Interviewer: What is the target, and where does the binder sit on it?

Designer: It is a bacterial rhodanese domain-containing protein. The binder, a nanobody, is modelled against a helix near the target's N terminus, along with neighbouring loops and part of a strand. All the structures and binding effects here are computed predictions, not laboratory measurements.

Interviewer: The target sequence is: MTKKISPDELAELIDNAQNFVLIDTLPRTAYDEGHLPGAISIVSDEILIRAPREVPDRGKMIVVYCASAVCQRAGLAAERLESLGYTNVLHYVDGKRGWLDSGRELEAS

The starting nanobody is: EVQLLESGGGEVQPGGSLRLSCAASGFTVSTNAVHWYRQAPGKQREWVSTILTQGLTLYASSVKGRFTISRDNAKNTLYLQMSSLRAEDTAVYYCAKNTKAGYYKPSLVYWGQGTLVTVKP

The two are predicted to dock like this:
Amino acid sequence: MTKKISPDELAELIDNAQNFVLIDTLPRTAYDEGHLPGAISIVSDEILIRAPREVPDRGKMIVVYCASAVCQRAGLAAERLESLGYTNVLHYVDGKRGWLDSGRELEAS
Amino acid sequence: EVQLLESGGGEVQPGGSLRLSCAASGFTVSTNAVHWYRQAPGKQREWVSTILTQGLTLYASSVKGRFTISRDNAKNTLYLQMSSLRAEDTAVYYCAKNTKAGYYKPSLVYWGQGTLVTVKP
């Protein structure tokens, strides 16, 4: 099972400049409207094709998220990453909704 | 003044175990993210493990399942329990603390002097 993290835990990773890749798994238009600080855009449908090129190190810590706790995209993305041999995948379940509800801000493109 | 003092390094056979300690002063380990890094001869320093303020532990893929980070808040001390050691684990091990970083900006990192772990071939 993919390890899950909370909004506060993710904020702590960001605040301490932890070396990880944060992936917004929503479509690019949603990413452009607002994403978590430092996130890159890889829509869940394209993970199998794009992740090997964009995150070639299979040991890299990767955090995936989407819109909210009911959004299925991030769980699918995590499963697909793990199927490709990524060994250090975390799922930020609460997504953009949880980030905003915790009093934090999004970036826009 | 922030100070970090690592100890517990030494020589060990492949498959062996060691426990590293990092005595901290000038800050509280329970209220800061604290880390282990290592640097093998001729290589860049690499991240090994982190424990976050709420207790979440994270590991580099190369050490997952073999190393355990922990802390003793009463002693203000960080630990790294290493098991199933391999030749590639030979390195100087450092504990570290960041200053609080802004989004995506590098932070200052406070390092200890390091403790040498040698896994014999």
């Amino acid at each position: 099972m993919t390890k899950k993290i909370s909004p506060d835990e993710l904020a702590e990773l960001i605040d301490n400049a932890q070396n990880f890749v944060l992936i917004d798994t929503l479509p690019r238009t949603a990413y452009d409207e607002g994403h978590l600080p430092g996130a890159i855009s890889i829509v869940s449908d394209e993970i199998l094709i794009r992740a090997p090129r964009e995150v070639p190190d299979r040991g890299k810590m990767i955090v995936v998220y989407c819109a909210s706790a009911v959004c299925q995209r991030a769980g699918l993305a995590a499963e697909r990453l793990e199927s490709l041999g990524y060994t250090n995948v975390l799922h930020y379940v609460d997504g953009k909704r949880g980030w905003l509800d915790s009093g934090r801000e999004l970036e826009a493109s | 003044e922030v100070q970090l003092l690592e100890s517990g390094g030494g020589e060990v056979q492949p498959g062996g175990s060691l426990r590293l300690s990092c005595a901290a002063s000038g800050f509280t380990v329970s209220t800061n993210a604290v880390h282990w890094y290592r640097q093998a001869p001729g290589k860049q320093r690499e991240w090994v493990s982190t424990i976050l303020t709420q207790g979440l532990t994270l590991y580099a893929s190369s050490v997952k399942g073999r190393f355990t980070i922990s802390r003793d808040n009463a002693k203000n001390t960080l630990y790294l329990q290493m098991s199933s050691l391999r030749a590639e684990d030979t390195a100087v091990y450092y504990c570290a603390k960041n200053t609080k970083a802004g989004y995506y900006k590098p932070s200052l990192v406070y390092w200890g002097q390091g403790t040498l772990v040698t896994v014999k071939p």

Numbering runs sequentially along each chain, not by an antibody scheme. The first round changes the binder's lysine 100 to arginine, in the CDR3 loop. What happens?

Designer: Predicted affinity is about the same. Lys100 only grazes the target's Asp15, and arginine finds no lasting partner, although binder Ala33 gains contact with target Glu12. The starting design remains the reference, the best so far, on which the next substitution is made.

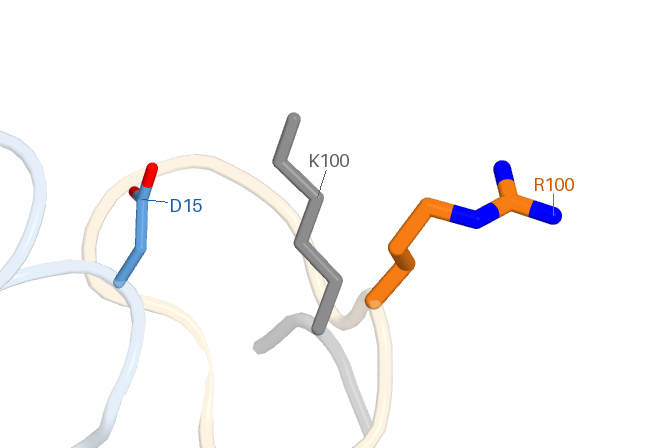
Lysine 100 to arginine beside target Asp15, with the old side chain gray, the new one orange and target residues blue. Here and below, any dashes link polar atoms that lie close in one sampled model; only those that persist from model to model count as bonds in the text.

Interviewer: What about serine 107 to phenylalanine, also in CDR3?

Designer: The prediction is essentially level, so serine stays. It brushes the target's Ala17, while phenylalanine makes no consistent contact. A hydrophobic ring presumably adds little without a surface to cover.

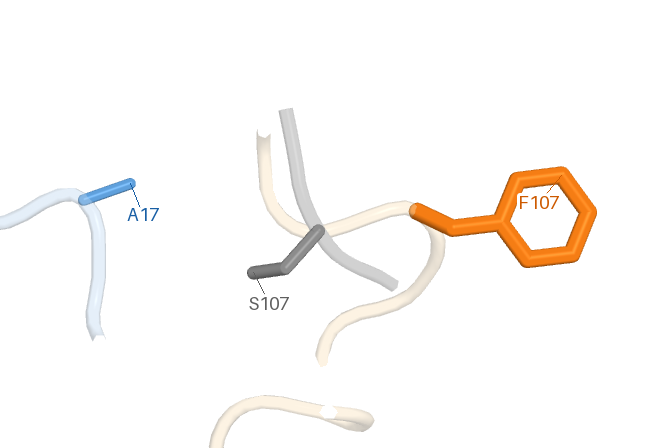
Serine 107 to phenylalanine, with target Ala17.

Interviewer: And asparagine 98 to isoleucine, in the same loop?

Designer: That comes out ahead in the prediction and becomes the reference. Asn98 rests against the target's Asn16 and hydrogen-bonds to its backbone. Isoleucine gives up that bond but lies against both Asn16 and Gln18.

Elsewhere, binder Ala33 gains packing and a backbone hydrogen bond with target Glu12, and binder His35 bonds to the Asn16 backbone. Binder Thr50 loses its bond to Gln18, and binder Tyr104 leaves target Pro37. The benefit may reflect this wider resettling as well as the nonpolar side chain's own fit.

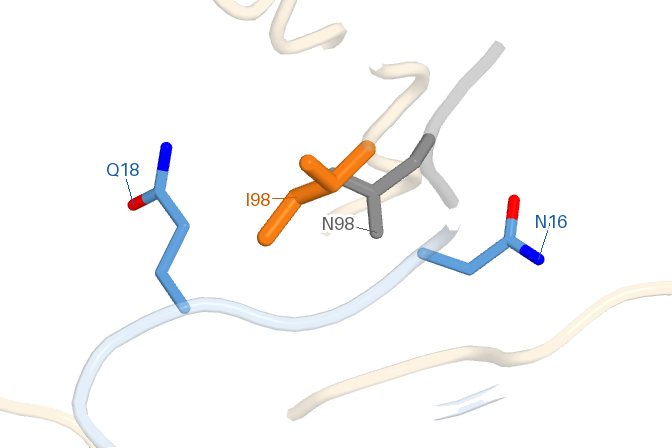
Asparagine 98 to isoleucine, with target Asn16 and Gln18.

Interviewer: In CDR2, how does leucine 52 to tryptophan fare?

Designer: Predicted affinity is far lower, and leucine is kept. Leu52 nestles against Glu9, Glu12 and Leu13 on the target helix. With tryptophan, the binder cannot be placed reliably. The double ring may be too bulky, but there are no trustworthy new contacts to confirm that.

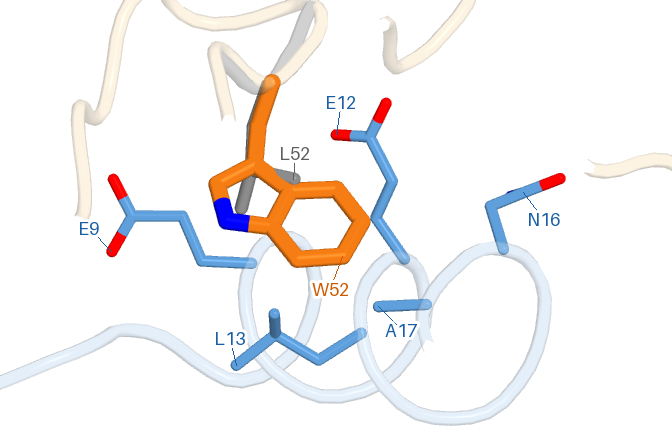
Leucine 52 to tryptophan, overlaid on the reference pose, with target Glu9, Glu12, Leu13, Asn16 and Ala17.

Interviewer: Back in CDR3, what does isoleucine 98 to valine do?

Designer: It comes out behind in the prediction, so Ile98 stays. Valine still touches the target's Asn16 and Gln18, and binder Ala33 gains contact with Asn16. Those contacts don't explain the drop, though valine, one carbon smaller, may fill the space less fully.

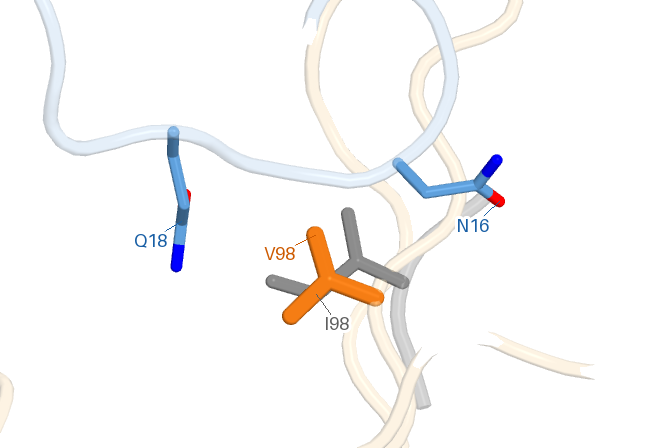
Isoleucine 98 to valine, with target Asn16 and Gln18.

Interviewer: What about tyrosine 59 to phenylalanine, in CDR2?

Designer: Predicted affinity hardly moves, and the reference keeps tyrosine. Both residues hydrogen-bond to the target's Asn88 through their own backbone, so the tyrosine hydroxyl appears dispensable.

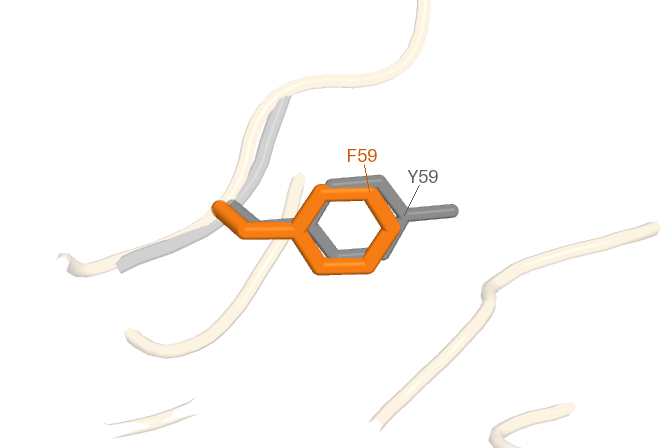
Tyrosine 59 to phenylalanine, with no target residue near enough to draw.

Interviewer: And threonine 53 to asparagine, in that loop too?

Designer: Predicted affinity is lower, so threonine remains. Thr53 sits against the target's Glu12 and hydrogen-bonds to it through both backbone and side chain. Asparagine keeps the packing and the backbone bond but loses the side-chain bond. Its amide can donate hydrogen bonds, yet threonine's hydroxyl seems better positioned for this carboxylate.

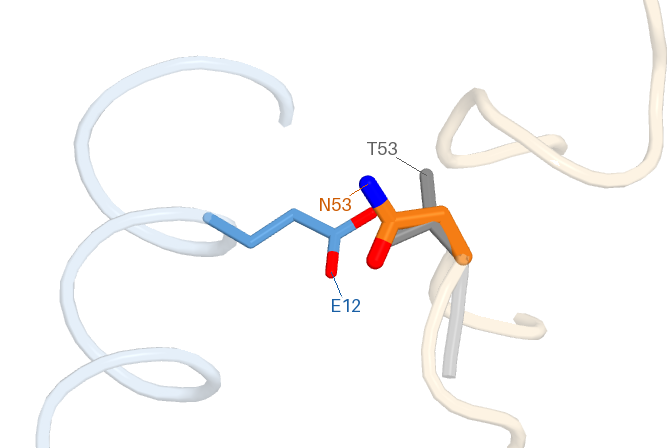
Threonine 53 to asparagine, with target Glu12.

Interviewer: This round takes lysine 100 to serine. What is the result?

Designer: It falls behind in the prediction, and lysine stays. In the current reference, Lys100 lies against the target's Asp15, shares a backbone-to-backbone hydrogen bond with it, and bonds to the backbone of target Ala17. Serine retains only the packing on Asp15, probably because it is too short to span that stretch.

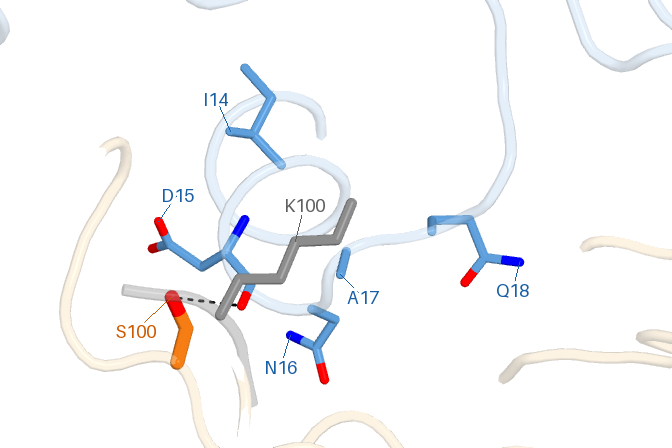
Lysine 100 to serine, with target residues Ile14 through Gln18.

Interviewer: How about leucine 56 to aspartate, in CDR2?

Designer: That comes out far behind in the prediction and is dropped. Leu56 leans on the target's Lys3 and Glu9, whereas the variant has no dependable bound arrangement. Aspartate could in principle pair with the lysine, but it removes hydrophobic surface and brings negative charge near Glu9. Either could account for the loss.

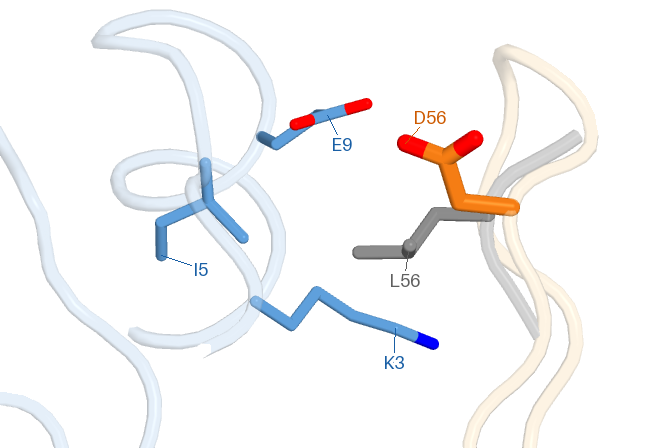
Leucine 56 to aspartate, overlaid on the reference pose, with target Lys3, Ile5 and Glu9.

Interviewer: What happens with leucine 52 to arginine?

Designer: Predicted affinity is much lower, leaving the reference unchanged. Leucine's contacts with the target's Glu9, Glu12 and Leu13 give way to a complex too uncertain to interpret. A positive charge near glutamates looks attractive, but this position probably needs to cover their hydrocarbon stems and Leu13.

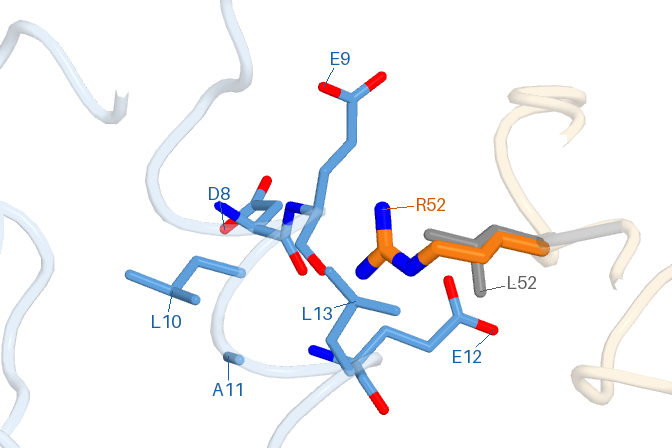
Leucine 52 to arginine, overlaid on the reference pose, with target residues Asp8 through Leu13.

Interviewer: And leucine 52 to histidine?

Designer: It also lands far behind in the prediction, so Leu52 stays. No convincing placement replaces leucine's fit against the helix. Taken together, tryptophan, arginine and histidine suggest that this spot suits a compact aliphatic side chain.

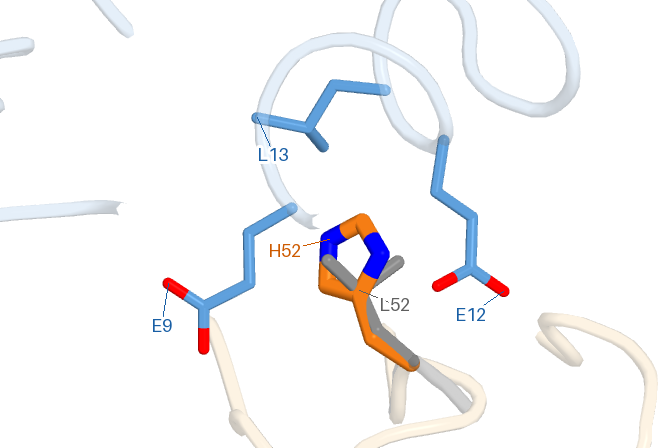
Leucine 52 to histidine, overlaid on the reference pose, with target Glu9, Glu12 and Leu13.

Interviewer: In CDR3, what does tyrosine 104 to lysine give?

Designer: Lower predicted affinity, so tyrosine is retained. Tyr104 only skims the target's Glu107 in this reference, and lysine makes no stable contact despite its complementary charge. So faint a contact doesn't readily explain the loss; the ring may help shape the loop.

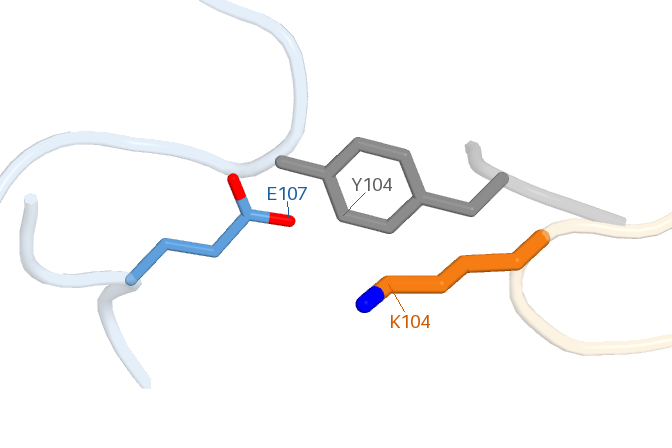
Tyrosine 104 to lysine, with target Glu107.

Interviewer: What about glutamine 54 to serine, in CDR2?

Designer: Predicted affinity is higher, and this becomes the reference. Gln54 has only glancing contact with the target's Ser6, Asp8, Glu9 and Glu12. Serine settles against Glu9 and hydrogen-bonds to it, suggesting that a short donor fits better than a long, flexible one.

Meanwhile, binder His35 trades contact with target Ala17 for Asn16, binder Tyr103 meets target Ile14, and binder Lys100 loses its backbone bond with target Asp15.

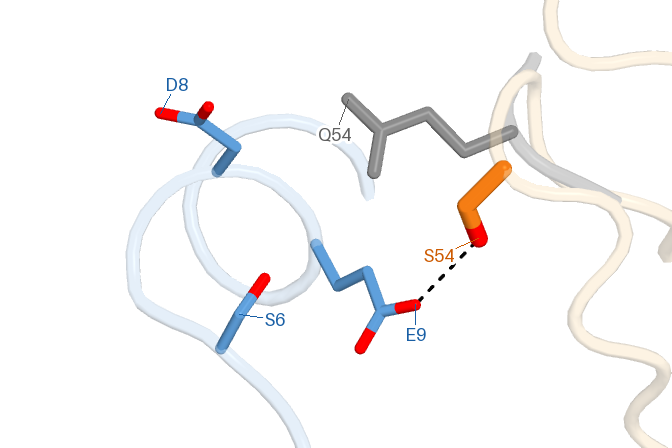
Glutamine 54 to serine, with target Ser6, Asp8 and Glu9.

Interviewer: On this reference, how does lysine 100 to arginine fare?

Designer: It comes out ahead in the prediction and is carried forward. Lys100 now merely rests on the target's Asp15. Arginine keeps that contact, restores the backbone-to-backbone bond, touches target Ala17 and hydrogen-bonds to the backbone of target Ile14.

Its guanidinium group suits the exposed carbonyls typical of a helix end. Since the same substitution is neutral in the starting design, its benefit apparently depends on Ile98, Ser54 or both.

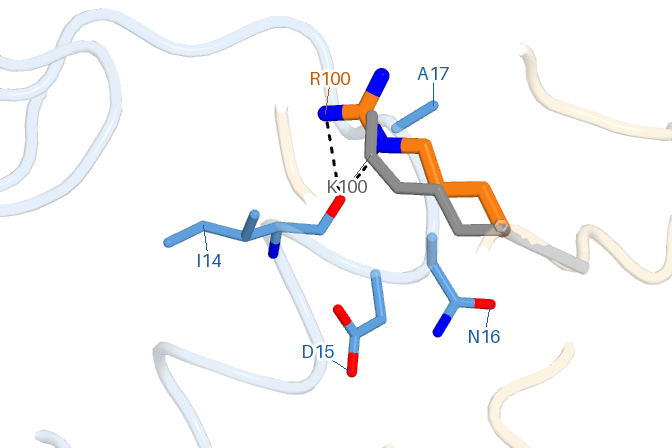
Lysine 100 to arginine, with target Ile14, Asp15, Asn16 and Ala17.

Interviewer: What does tyrosine 59 to glutamine do?

Designer: Predicted affinity is lower, and tyrosine stays. The backbone bond to the target's Asn88 survives, but binder Arg100 loses its bond to target Ile14. The effect may therefore be indirect, through how the binder sits.

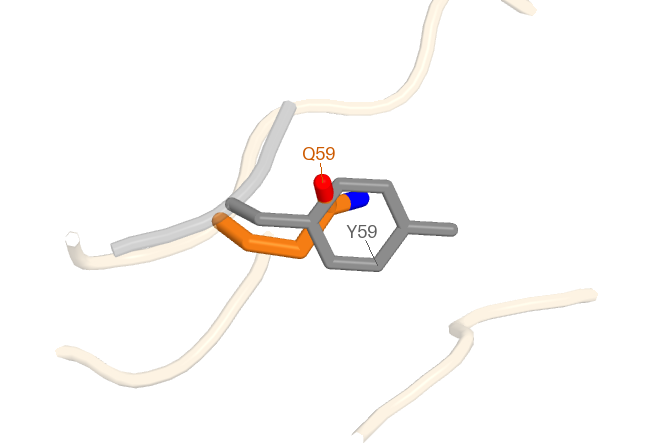
Tyrosine 59 to glutamine, with no target residue close enough to show.

Interviewer: And tyrosine 59 to glycine?

Designer: The prediction puts it behind, so it is not kept. The bond to target Asn88 again persists, and binder Leu56 gains contact with target Ile5. However, binder Arg100 loses its backbone bond with target Asp15 and its contact with Ala17, while binder Tyr103 leaves target Gly38. With phenylalanine tolerated in an earlier round, an aromatic ring here may support the binder's shape.

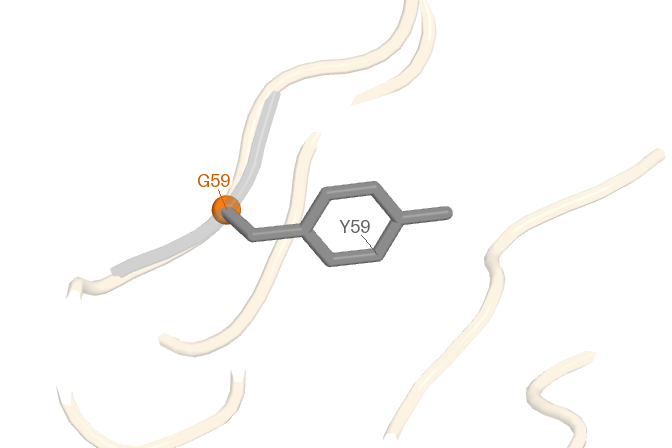
Tyrosine 59 to glycine, with no target residue within drawing range.

Interviewer: Which design is best overall?

Designer: The one combining asparagine 98 to isoleucine, glutamine 54 to serine and lysine 100 to arginine. Its predicted affinity is far higher than the starting design's, and its interface is modelled with confidence.

Its sequence is: EVQLLESGGGEVQPGGSLRLSCAASGFTVSTNAVHWYRQAPGKQREWVSTILTSGLTLYASSVKGRFTISRDNAKNTLYLQMSSLRAEDTAVYYCAKITRAGYYKPSLVYWGQGTLVTVKP

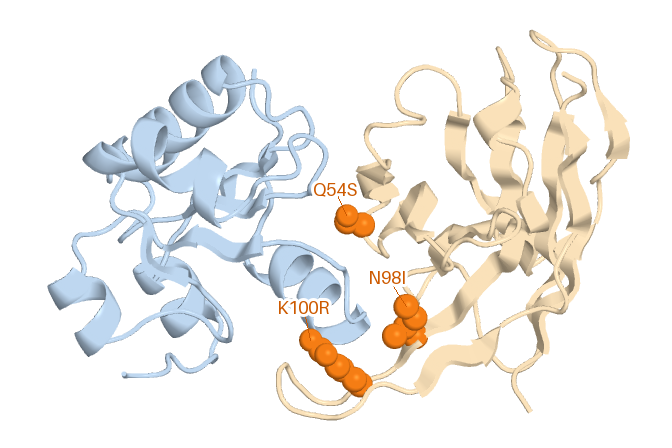
The whole final complex, with the target pale blue, the binder pale orange and the side chains that differ from the start as orange spheres.

Interviewer: So what does this target want from a binder?

Designer: The predictions favor a CDR2 that combines aliphatic packing with short hydroxyl donors. Binder Leu52 covers the target's Glu9, Glu12 and Leu13, and Leu56 covers its Lys3 and Glu9. Binder Thr53 and Ser54 hydrogen-bond to target Glu12 and Glu9, respectively.

In CDR3, they favor isoleucine at 98 against target Asn16 and, with Ile98 and Ser54 present, arginine at 100 reaching the backbone at the helix end. Aromatic residues are preferred at binder positions 59 and 104.

The modelled interface also uses the framework, though no round varies it. Binder Trp47 meets target Gln18 and Met61, while binder Ser61 and Lys64 supply hydrogen bonds to the target loops carrying Gly59, Thr87 and Asn88.

The predictions argue most strongly against rings or a long charged side chain at 52 and aspartate at 56. They also disfavor asparagine at 53, shorter side chains at 98 and 100, and adding a charge simply because the target has an opposite one nearby.